# Editing a nanobody against thymidine kinase

The target is thymidine kinase: MAKLYFYYSAMNAGKSTTLLQASYNYKERGMETLLFAPAIDNRSQSGRICSRIGLSAEANLFTPKDDLLKKMDAYLTQKQKIIKCVLIDEAQFLTKNQVLQLTVIVDRFNIPVLCYGLRSDFRAEPFEGSLYLLIWADEIIEIKTVCHCGRKATMNIRFDARHRKLTEGKQIEIGGNERYVAVCRKHFKLADKI

The starting nanobody, numbered sequentially like the target, is: EVQLVESGGGLVQPGGSLRLSCAASGFDFGYFIMSWVRQAPGKGLEWVATIGFTWFYTDYVDSVKGRFTISRDNAKKSLYLQMNSLRAEDTAVYYCARRNFVSPDYDYRGQGTLVTVSS

Predicted complex (target, then binder):
């Protein structure tokens, strides 16, 4: 019986590796996978999901306006392809409607969907996709990361070009992971002294 | 129970046209990719065309591209194949088939409708 999974972490480190390893495990068993990544977060990666340890795979890009059922339909219809799993990178960028479309993939097509993403932004506000995945997913799994103090990191801090903590601004900015640091809640509140 | 019933076959002259229909019942038609396959006398099954469940995506075997058009009406639970510029080699029994998402095989097909292209 297929399930909708949400794997979340304090920052991107480790998420893409875990996603690509899951995809490889399916493919090693002769099972095809369908990978999605957001267009806004993937501009410099040219439609690929890449890990820090050098793993990569091609992905189908999505925007907030895309219908994920139509994209799956296109993939499955061409060349009589089959799939055993759908994997979503940066799932925090999904819309409410797109999360509901993923539930249709699970419930109507019996295809498991594995979503990987952040829970909250640097302001400690939820991303839309993450909010609805926390509601609609069958399984919610934390990918653990470590704060500089040794505690579990559960929050993230964003820095400007002068290495100052940002507390306001757009939830979505185009940039690399070097602008974000995963921290525990204590150090999130004390970030001026990091 | 899943049922697929084809109709619209018959005898036609080369260069003629036919429209095949397939009535589906017993499943949620709008959630399935559908195909037409055919079997010429003494030959194996040949894939002809596929249409996605959203209607936007189609694919055809090279020998029928530009001559055949697959379509569907999800409200009527019906699949269609418009066949134009028919040739003698199009003579076959045509089957409506439901695609399996987890294997390349079709999990259901109808009893077929015979198309004969002859002078």
């Amino acid at each position: 019986m297929a399930k909708l999974y949400f794997y979340y972490s304090a920052m991107n480190a480790g998420k893409s590796t875990t996603l690509l390893q899951a995809s490889y495990n399916y493919k090693e068993r002769g099972m095809e996978t369908l990978l999605f990544a957001p267009a806004i977060d993937n501009r410099s990666q040219s439609g690929r999901i890449c890990s820090r340890i050098g793993l990569s795979a091609e992905a189908n890009l999505f925007t907030p306006k895309d219908d994920l059922l139509k994209k799956m339909d296109a993939y499955l219809t061409q060349k009589q392809k089959i799939i055993k799993c759908v994997l979503i990178d940066e799932a925090q960028f999904l819309t409410k409607n797109q999360v509901l479309q993923l539930t249709v993939i699970v419930d109507r097509f019996n295809i498991p969907v594995l979503c990987y993403g952040l829970r909250s932004d640097f302001r400690a506000e939820p991303f839309e996709g993450s909010l609805y995945l926390l509601i609609w997913a069958d399984e919610i799994i934390e990918i653990k990361t470590v704060c500089h103090c040794g505690r579990k990191a559960t929050m993230n801090i964003r820095f400007d070009a002068r290495h100052r903590k940002l507390t306001e601004g757009k939830q979505i900015e185009i940039g690399g992971n070097e602008r974000y640091v995963a921290v525990c809640r204590k150090h999130f509140k004390l970030a001026d002294k990091i | 129970e899943v049922q697929l019933v084809e109709s619209g076959g018959g005898l036609v002259q080369p260069g003629g046209s036919l429209r095949l229909s397939c009535a589906a019942s017993g499943f949620d038609f709008g959630y399935f990719i559908m195909s037409w396959v055919r079997q010429a006398p003494g030959k194996g099954l040949e894939w002809v065309a596929t249409i996605g469940f959203t209607w936007f995506y189609t694919d055809y075997v090279d020998s029928v591209k530009g001559r055949f058009t697959i379509s569907r009406d999800n409200a009527k639970k019906s699949l269609y194949l418009q066949m134009n510029s028919l040739r003698a080699e199009d003579t076959a029994v045509y089957y409506c088939a439901r695609r399996n998402f987890v294997s390349p095989d079709y999990d259901y097909r109808g009893q077929g409708t015979l198309v004969t292209v002859s002078s």

Every structure and every effect on binding described here is predicted by computation, not measured.

## Tryptophan 55 to glycine

Changing the binder's tryptophan 55 to glycine, in CDR2, gives a far better predicted binder. Both residues only graze target Asp73, and binder Trp47 loses its packing against target Gln80, so the contacts do not explain the gain. Glycine tolerates backbone angles that other residues resist and may let the loop settle more easily. This mutant becomes the baseline.

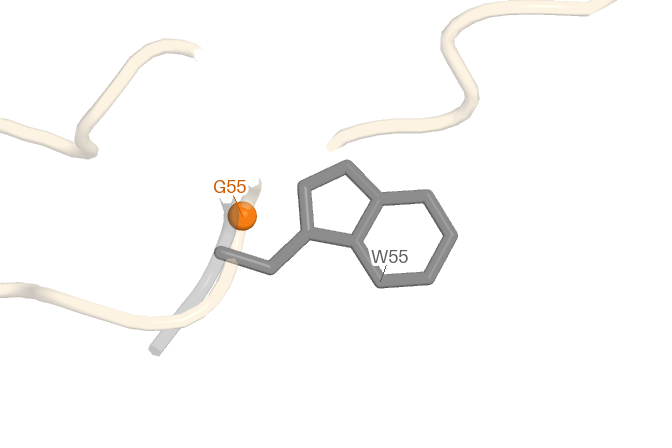
Tryptophan 55 to glycine, with the old residue gray and the new one orange; target residues, blue in close-ups, are too distant to appear here. Dashes in these pictures mark polar contacts in a single prediction; the text follows the consensus of the predictions, so the two can differ.

## Valine 102 to glutamine

In CDR3, the edit of valine 102 to glutamine is expected to help. Either residue makes a backbone hydrogen bond to target Lys84, so no new contact accounts for the improvement. A polar amide may simply suit this polar target loop better than a hydrophobic branch. Gln102 joins Gly55 in the baseline.

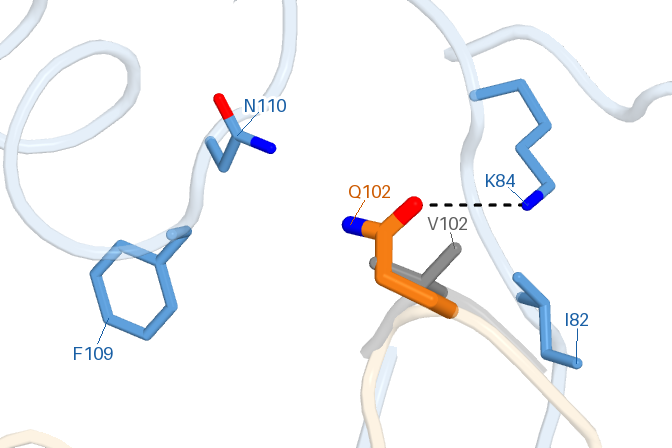
Valine 102 to glutamine, beside target Ile82, Lys84, Phe109 and Asn110.

## Tyrosine 57 to histidine

The CDR2 edit of tyrosine 57 to histidine is predicted to be deleterious. Tyrosine lies along target helix residues Lys70, Asp73, Ala74 and Thr77 and reaches Gln78 in the following loop. Histidine keeps the middle of this patch but loses Lys70 and Gln78, suggesting that its smaller ring cannot span the surface. Tyr57 stays.

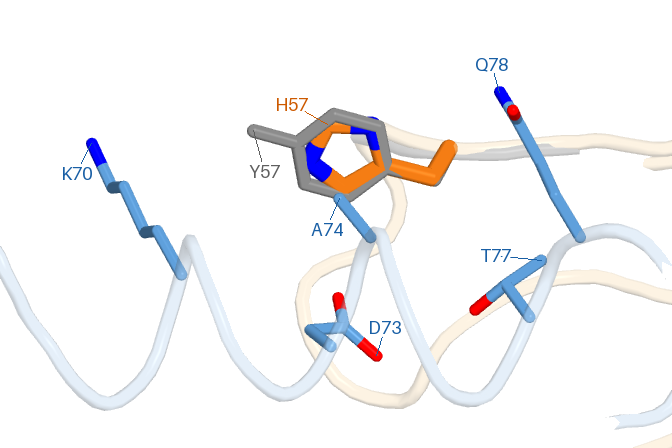
Tyrosine 57 to histidine, with target Lys70, Asp73, Ala74, Thr77 and Gln78.

## Aspartate 59 to glutamate

Lengthening aspartate 59 to glutamate, also in CDR2, is predicted to be neutral. A hydrogen bond to target Gln80 gives way to packing against target Gln78, while binder Tyr57 loses touch with target Lys70. The charge is preserved, and the altered contacts appear roughly to balance. The baseline keeps Asp59.

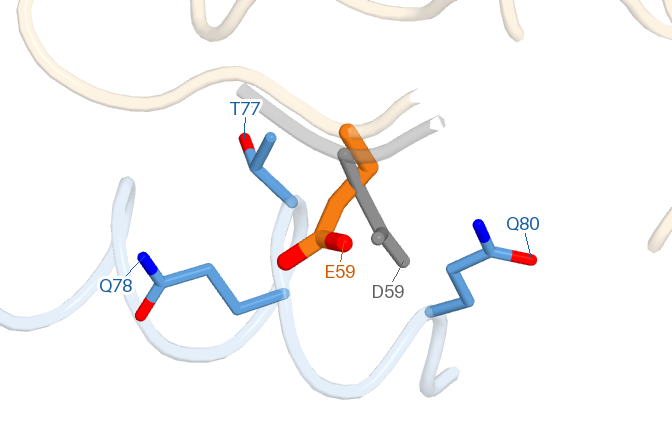
Aspartate 59 to glutamate, near target Thr77, Gln78 and Gln80.

## Isoleucine 51 to leucine

The mutant that changes isoleucine 51 to leucine is level with the baseline by the score. Either isomer at this CDR2 position only brushes target Thr77, so moving the side chain's branch probably alters little at the interface. The edit is not kept.

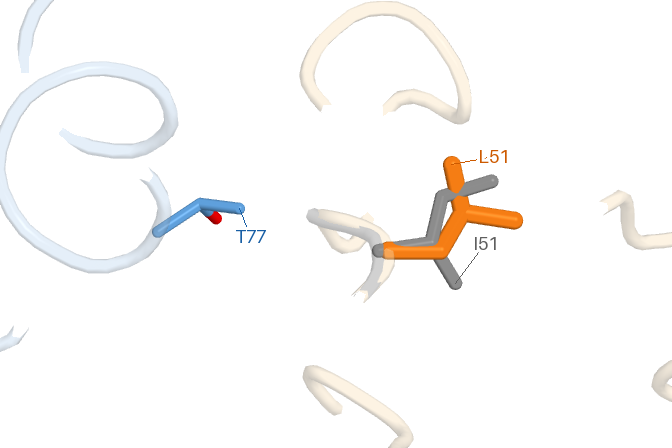
Isoleucine 51 to leucine, next to target Thr77.

## Isoleucine 33 to proline and phenylalanine 53 to methionine

Together, isoleucine 33 to proline in CDR1 and phenylalanine 53 to methionine in CDR2 are computed to be highly unfavorable. Position 33 shifts from target Leu76 to Thr77. Methionine retains phenylalanine's contacts with target Asp73 and Phe109 but gives up the hydrophobic Leu69 and Met72. Elsewhere, binder Tyr57 parts from target Lys70 and Asp73, and binder Arg99 loses its hydrogen bond to the target's Lys81 backbone.

A flexible methionine may fill the hydrophobic patch less well than a ring, and proline may distort the backbone. Neither edit is tested alone, so their shares of the loss are unknown. Both are discarded.

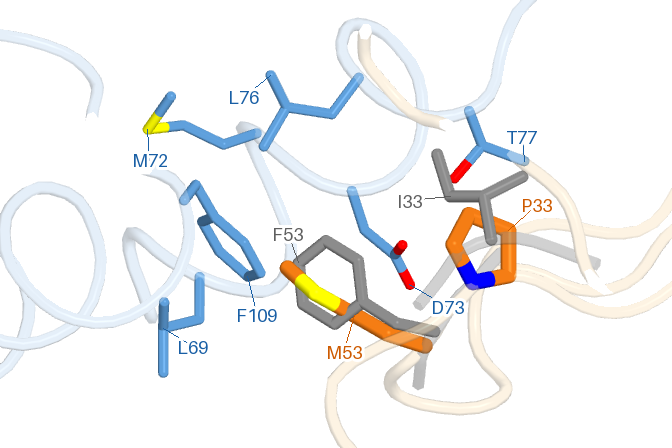
Isoleucine 33 to proline and phenylalanine 53 to methionine, with target Leu69, Met72, Asp73, Leu76, Thr77 and Phe109.

## Arginine 99 to glutamate

A far poorer predicted binder results from changing arginine 99 to glutamate in CDR3. Arginine hydrogen-bonds to the backbone of target Leu76 and Lys81 and rests against Gln80, whereas glutamate makes no lasting contact. Binder Phe53 and Tyr57 also lose target Met72 and Lys70, respectively.

Backbone carbonyls near a helix end are often free to accept hydrogen bonds. Arginine can donate these and a shorter, negatively charged glutamate cannot, which probably explains the loss. Arg99 remains.

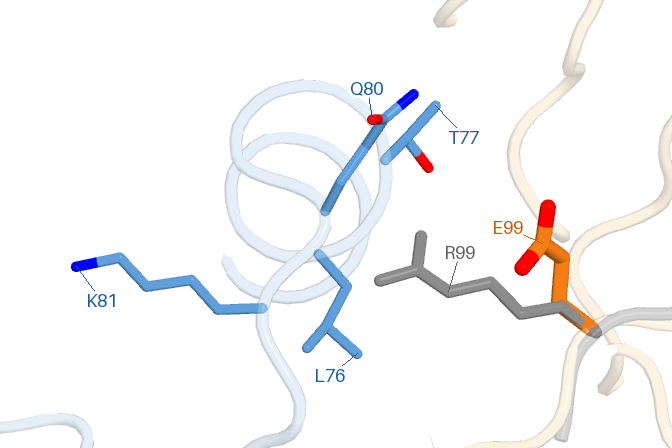
Arginine 99 to glutamate, among target Leu76, Thr77, Gln80 and Lys81.

## Serine 103 to lysine

Editing serine 103 to lysine in CDR3 is expected neither to help nor to hurt. Both residues make only glancing contact with target Ile82, and the added charge apparently finds no partner. The baseline is unchanged.

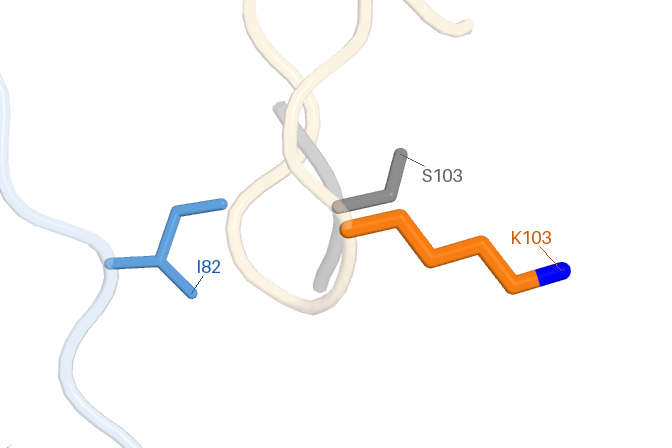
Serine 103 to lysine, beside target Ile82.

## Serine 103 to phenylalanine

At the same position, serine 103 to phenylalanine is predicted to be neutral. The ring engages target Ile82 no more than serine does. With small, charged and aromatic residues faring alike, this position probably lies at the fringe of the interface. Ser103 is retained.

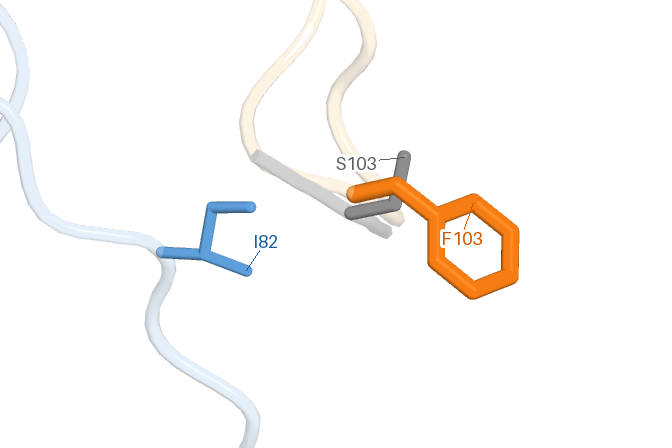
Serine 103 to phenylalanine, beside target Ile82.

## Tyrosine 31 to histidine and tyrosine 57 to arginine

The mutant combining tyrosine 31 to histidine in CDR1 with tyrosine 57 to arginine in CDR2 is inferior by the score. Tyr31 covers target Val104, Arg108 and Phe109, but histidine reaches only Arg108. Arg57 keeps just target Ala74 and Thr77 from the tyrosine's patch. The salt bridge from binder Asp28 to target Arg108 disappears, as does the packing of binder Phe53 against target Met72.

Binder Thr50 gains packing against target Thr77, and binder Asp59 and Phe101 gain hydrogen bonds to the target backbone at Lys79 and Ile83. These seem not to offset the losses, though neither edit can be singled out. Both tyrosines stay.

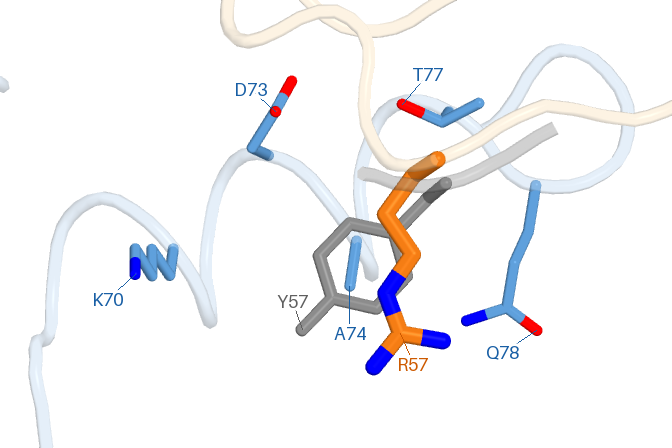
Tyrosine 57 to arginine, with target Lys70, Asp73, Ala74, Thr77 and Gln78.

## Phenylalanine 101 to tryptophan

Enlarging phenylalanine 101 to tryptophan in CDR3 gives a comparable predicted binder. The new ring still meets target Phe109 but leaves Leu76, and binder Arg99 loses its hydrogen bond to the target's Lys81 backbone. The contacts do not show why these losses cost so little. The edit is not carried forward.

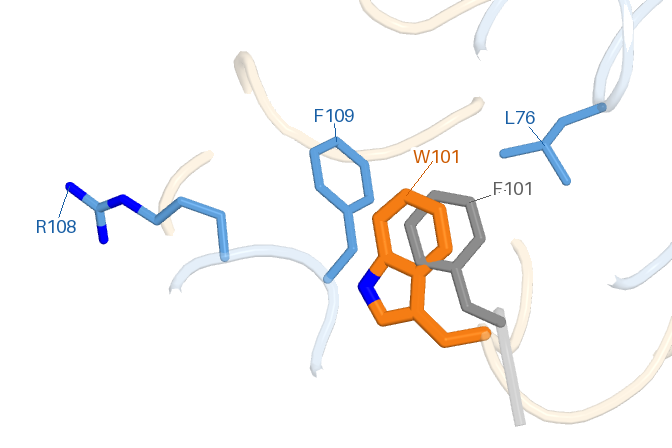
Phenylalanine 101 to tryptophan, near target Leu76, Arg108 and Phe109.

## Threonine 54 to arginine

In CDR2, threonine 54 to arginine is expected to hurt. Threonine sits against target Lys70 and Asp73 and hydrogen-bonds to Asp73 through both backbone and side chain. Arginine keeps only the backbone bond, instead forming a salt bridge with target Asp67 and touching Leu69. Binder Phe53 also loses target Met72. The new salt bridge appears to be worth less than the close fit of a short hydroxyl side chain, and Thr54 stays.

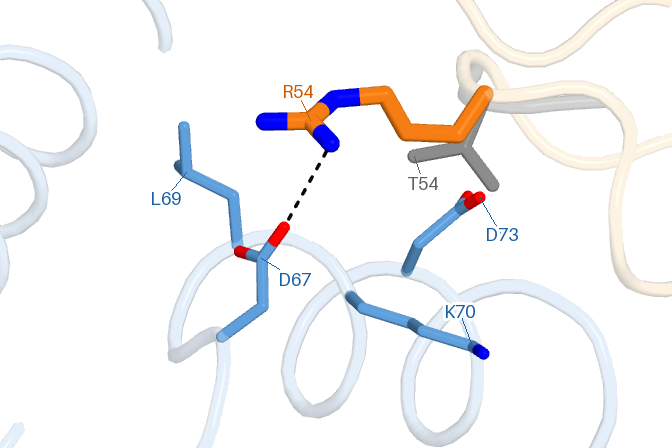
Threonine 54 to arginine, with target Asp67, Leu69, Lys70 and Asp73.

## Isoleucine 33 to leucine and asparagine 100 to glutamate

Pairing isoleucine 33 to leucine in CDR1 with asparagine 100 to glutamate in CDR3 is computed to make little difference. Leucine keeps target Leu76 and adds Thr77, while binder Gln102 gains packing against target Lys84. Neither residue at position 100 contacts the target consistently. The edits may each be neutral or may cancel, and the pair is not adopted.

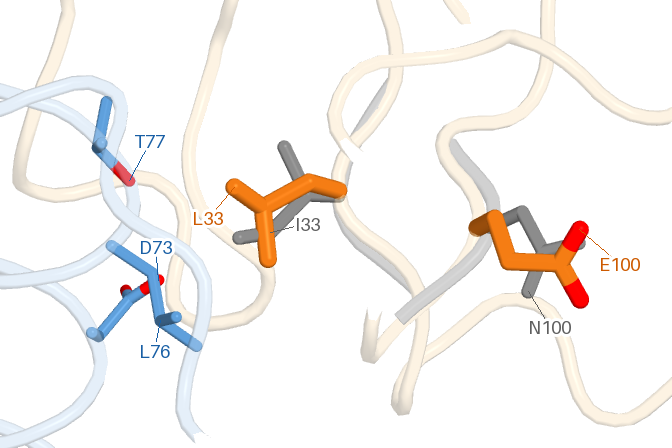
Isoleucine 33 to leucine and asparagine 100 to glutamate, with target Asp73, Leu76 and Thr77.

## Isoleucine 33 to leucine and phenylalanine 101 to valine

Combining isoleucine 33 to leucine with phenylalanine 101 to valine is predicted to be beneficial. Leu33 again spans target Leu76 and Thr77. Valine gives up target Phe109 but keeps Leu76 and adds a backbone-to-backbone hydrogen bond with Ile83. Binder Asp59 gains packing against target Thr77 and a hydrogen bond to the Lys79 backbone, and binder Gln102 settles against target Lys84.

A smaller residue at 101 may let CDR3 lie closer to the target loop. The neutral result of the other Leu33 mutant points toward valine, but the gain could require both edits. Both enter the baseline.

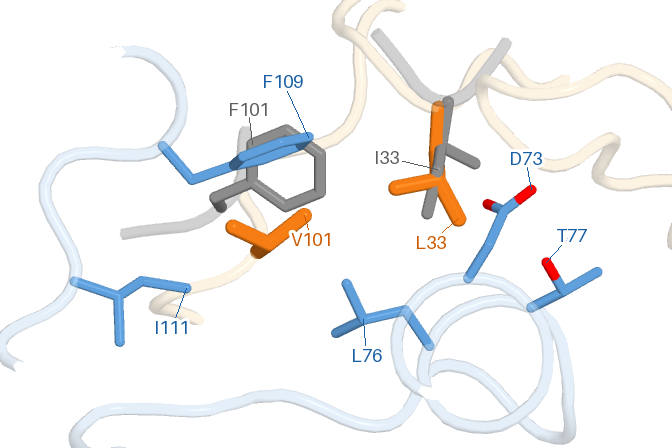
Isoleucine 33 to leucine and phenylalanine 101 to valine, with target Asp73, Leu76, Thr77, Phe109 and Ile111.

## Phenylalanine 53 to histidine and threonine 54 to tyrosine

Changing phenylalanine 53 to histidine and threonine 54 to tyrosine makes a mutant that is far inferior by the score. Histidine adds a hydrogen bond to target Asp73 but abandons Leu69 and Met72. Tyrosine loses threonine's hydrogen bonds to target Asp73 and merely skims it and Leu69. Binder Tyr31 also loses target Phe109. A polar ring on a hydrophobic patch and a bulky one in place of threonine could both contribute. Neither edit is kept.

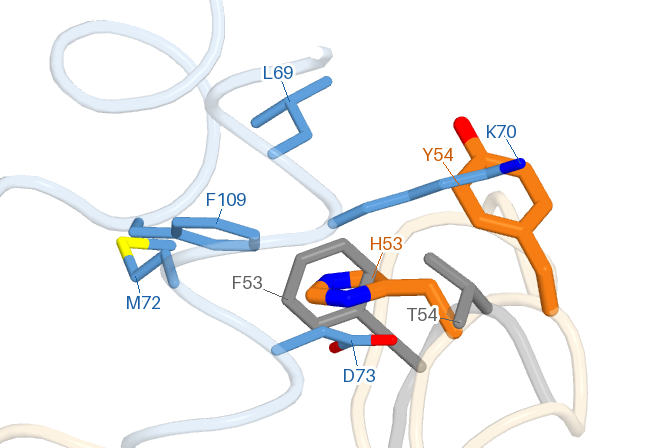
Phenylalanine 53 to histidine and threonine 54 to tyrosine, with target Leu69, Lys70, Met72, Asp73 and Phe109.

## What the predictions favor

The best design of the series carries Leu33, Gly55, Val101 and Gln102. It is a far better predicted binder than the start, and its interface is modelled with confidence.

Its sequence is: EVQLVESGGGLVQPGGSLRLSCAASGFDFGYFLMSWVRQAPGKGLEWVATIGFTGFYTDYVDSVKGRFTISRDNAKKSLYLQMNSLRAEDTAVYYCARRNVQSPDYDYRGQGTLVTVSS

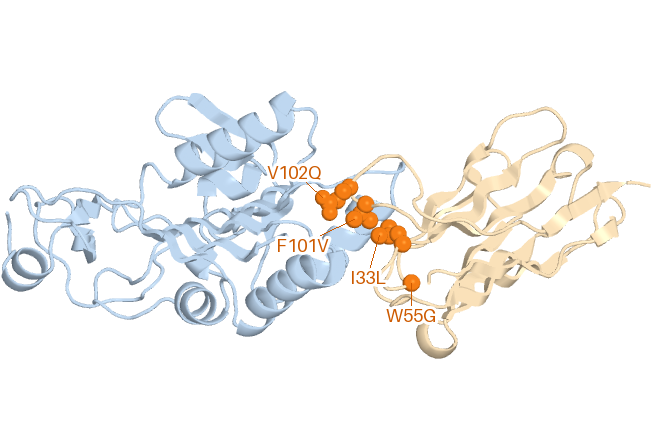
The final complex, with the target pale blue, the binder pale orange and side chains that differ from the start as orange spheres.

Against the target's helices, the predictions favor broad aromatic side chains. Binder Phe53 covers target Leu69, Met72 and Phe109, and binder Tyr57 follows the helix from Lys70 to Thr77. Binder Tyr31 covers target Val104, Arg108 and Phe109, beside the salt bridge made by binder Asp28. The evidence for positions 31 and 53 comes only from paired edits. Nearby, small residues are preferred: threonine at 54 to hydrogen-bond with target Asp73, and glycine rather than tryptophan at 55.

Toward the target's loops, the predictions favor hydrogen bonds to the backbone. Binder Arg99 supplies a long donor, and in the final model binder Gln102 reaches the backbone of target Phe109 and Asn110. The binder's aliphatic pair, Leu33 and Val101, suits target Leu76, while the edits tried at binder positions 51, 59 and 103 matter little.

The predictions argue against an acid at binder position 99, a long or bulky residue at 54, and edits that shrink the surface covered by the rings at 31, 53 and 57, even when new polar contacts appear in exchange.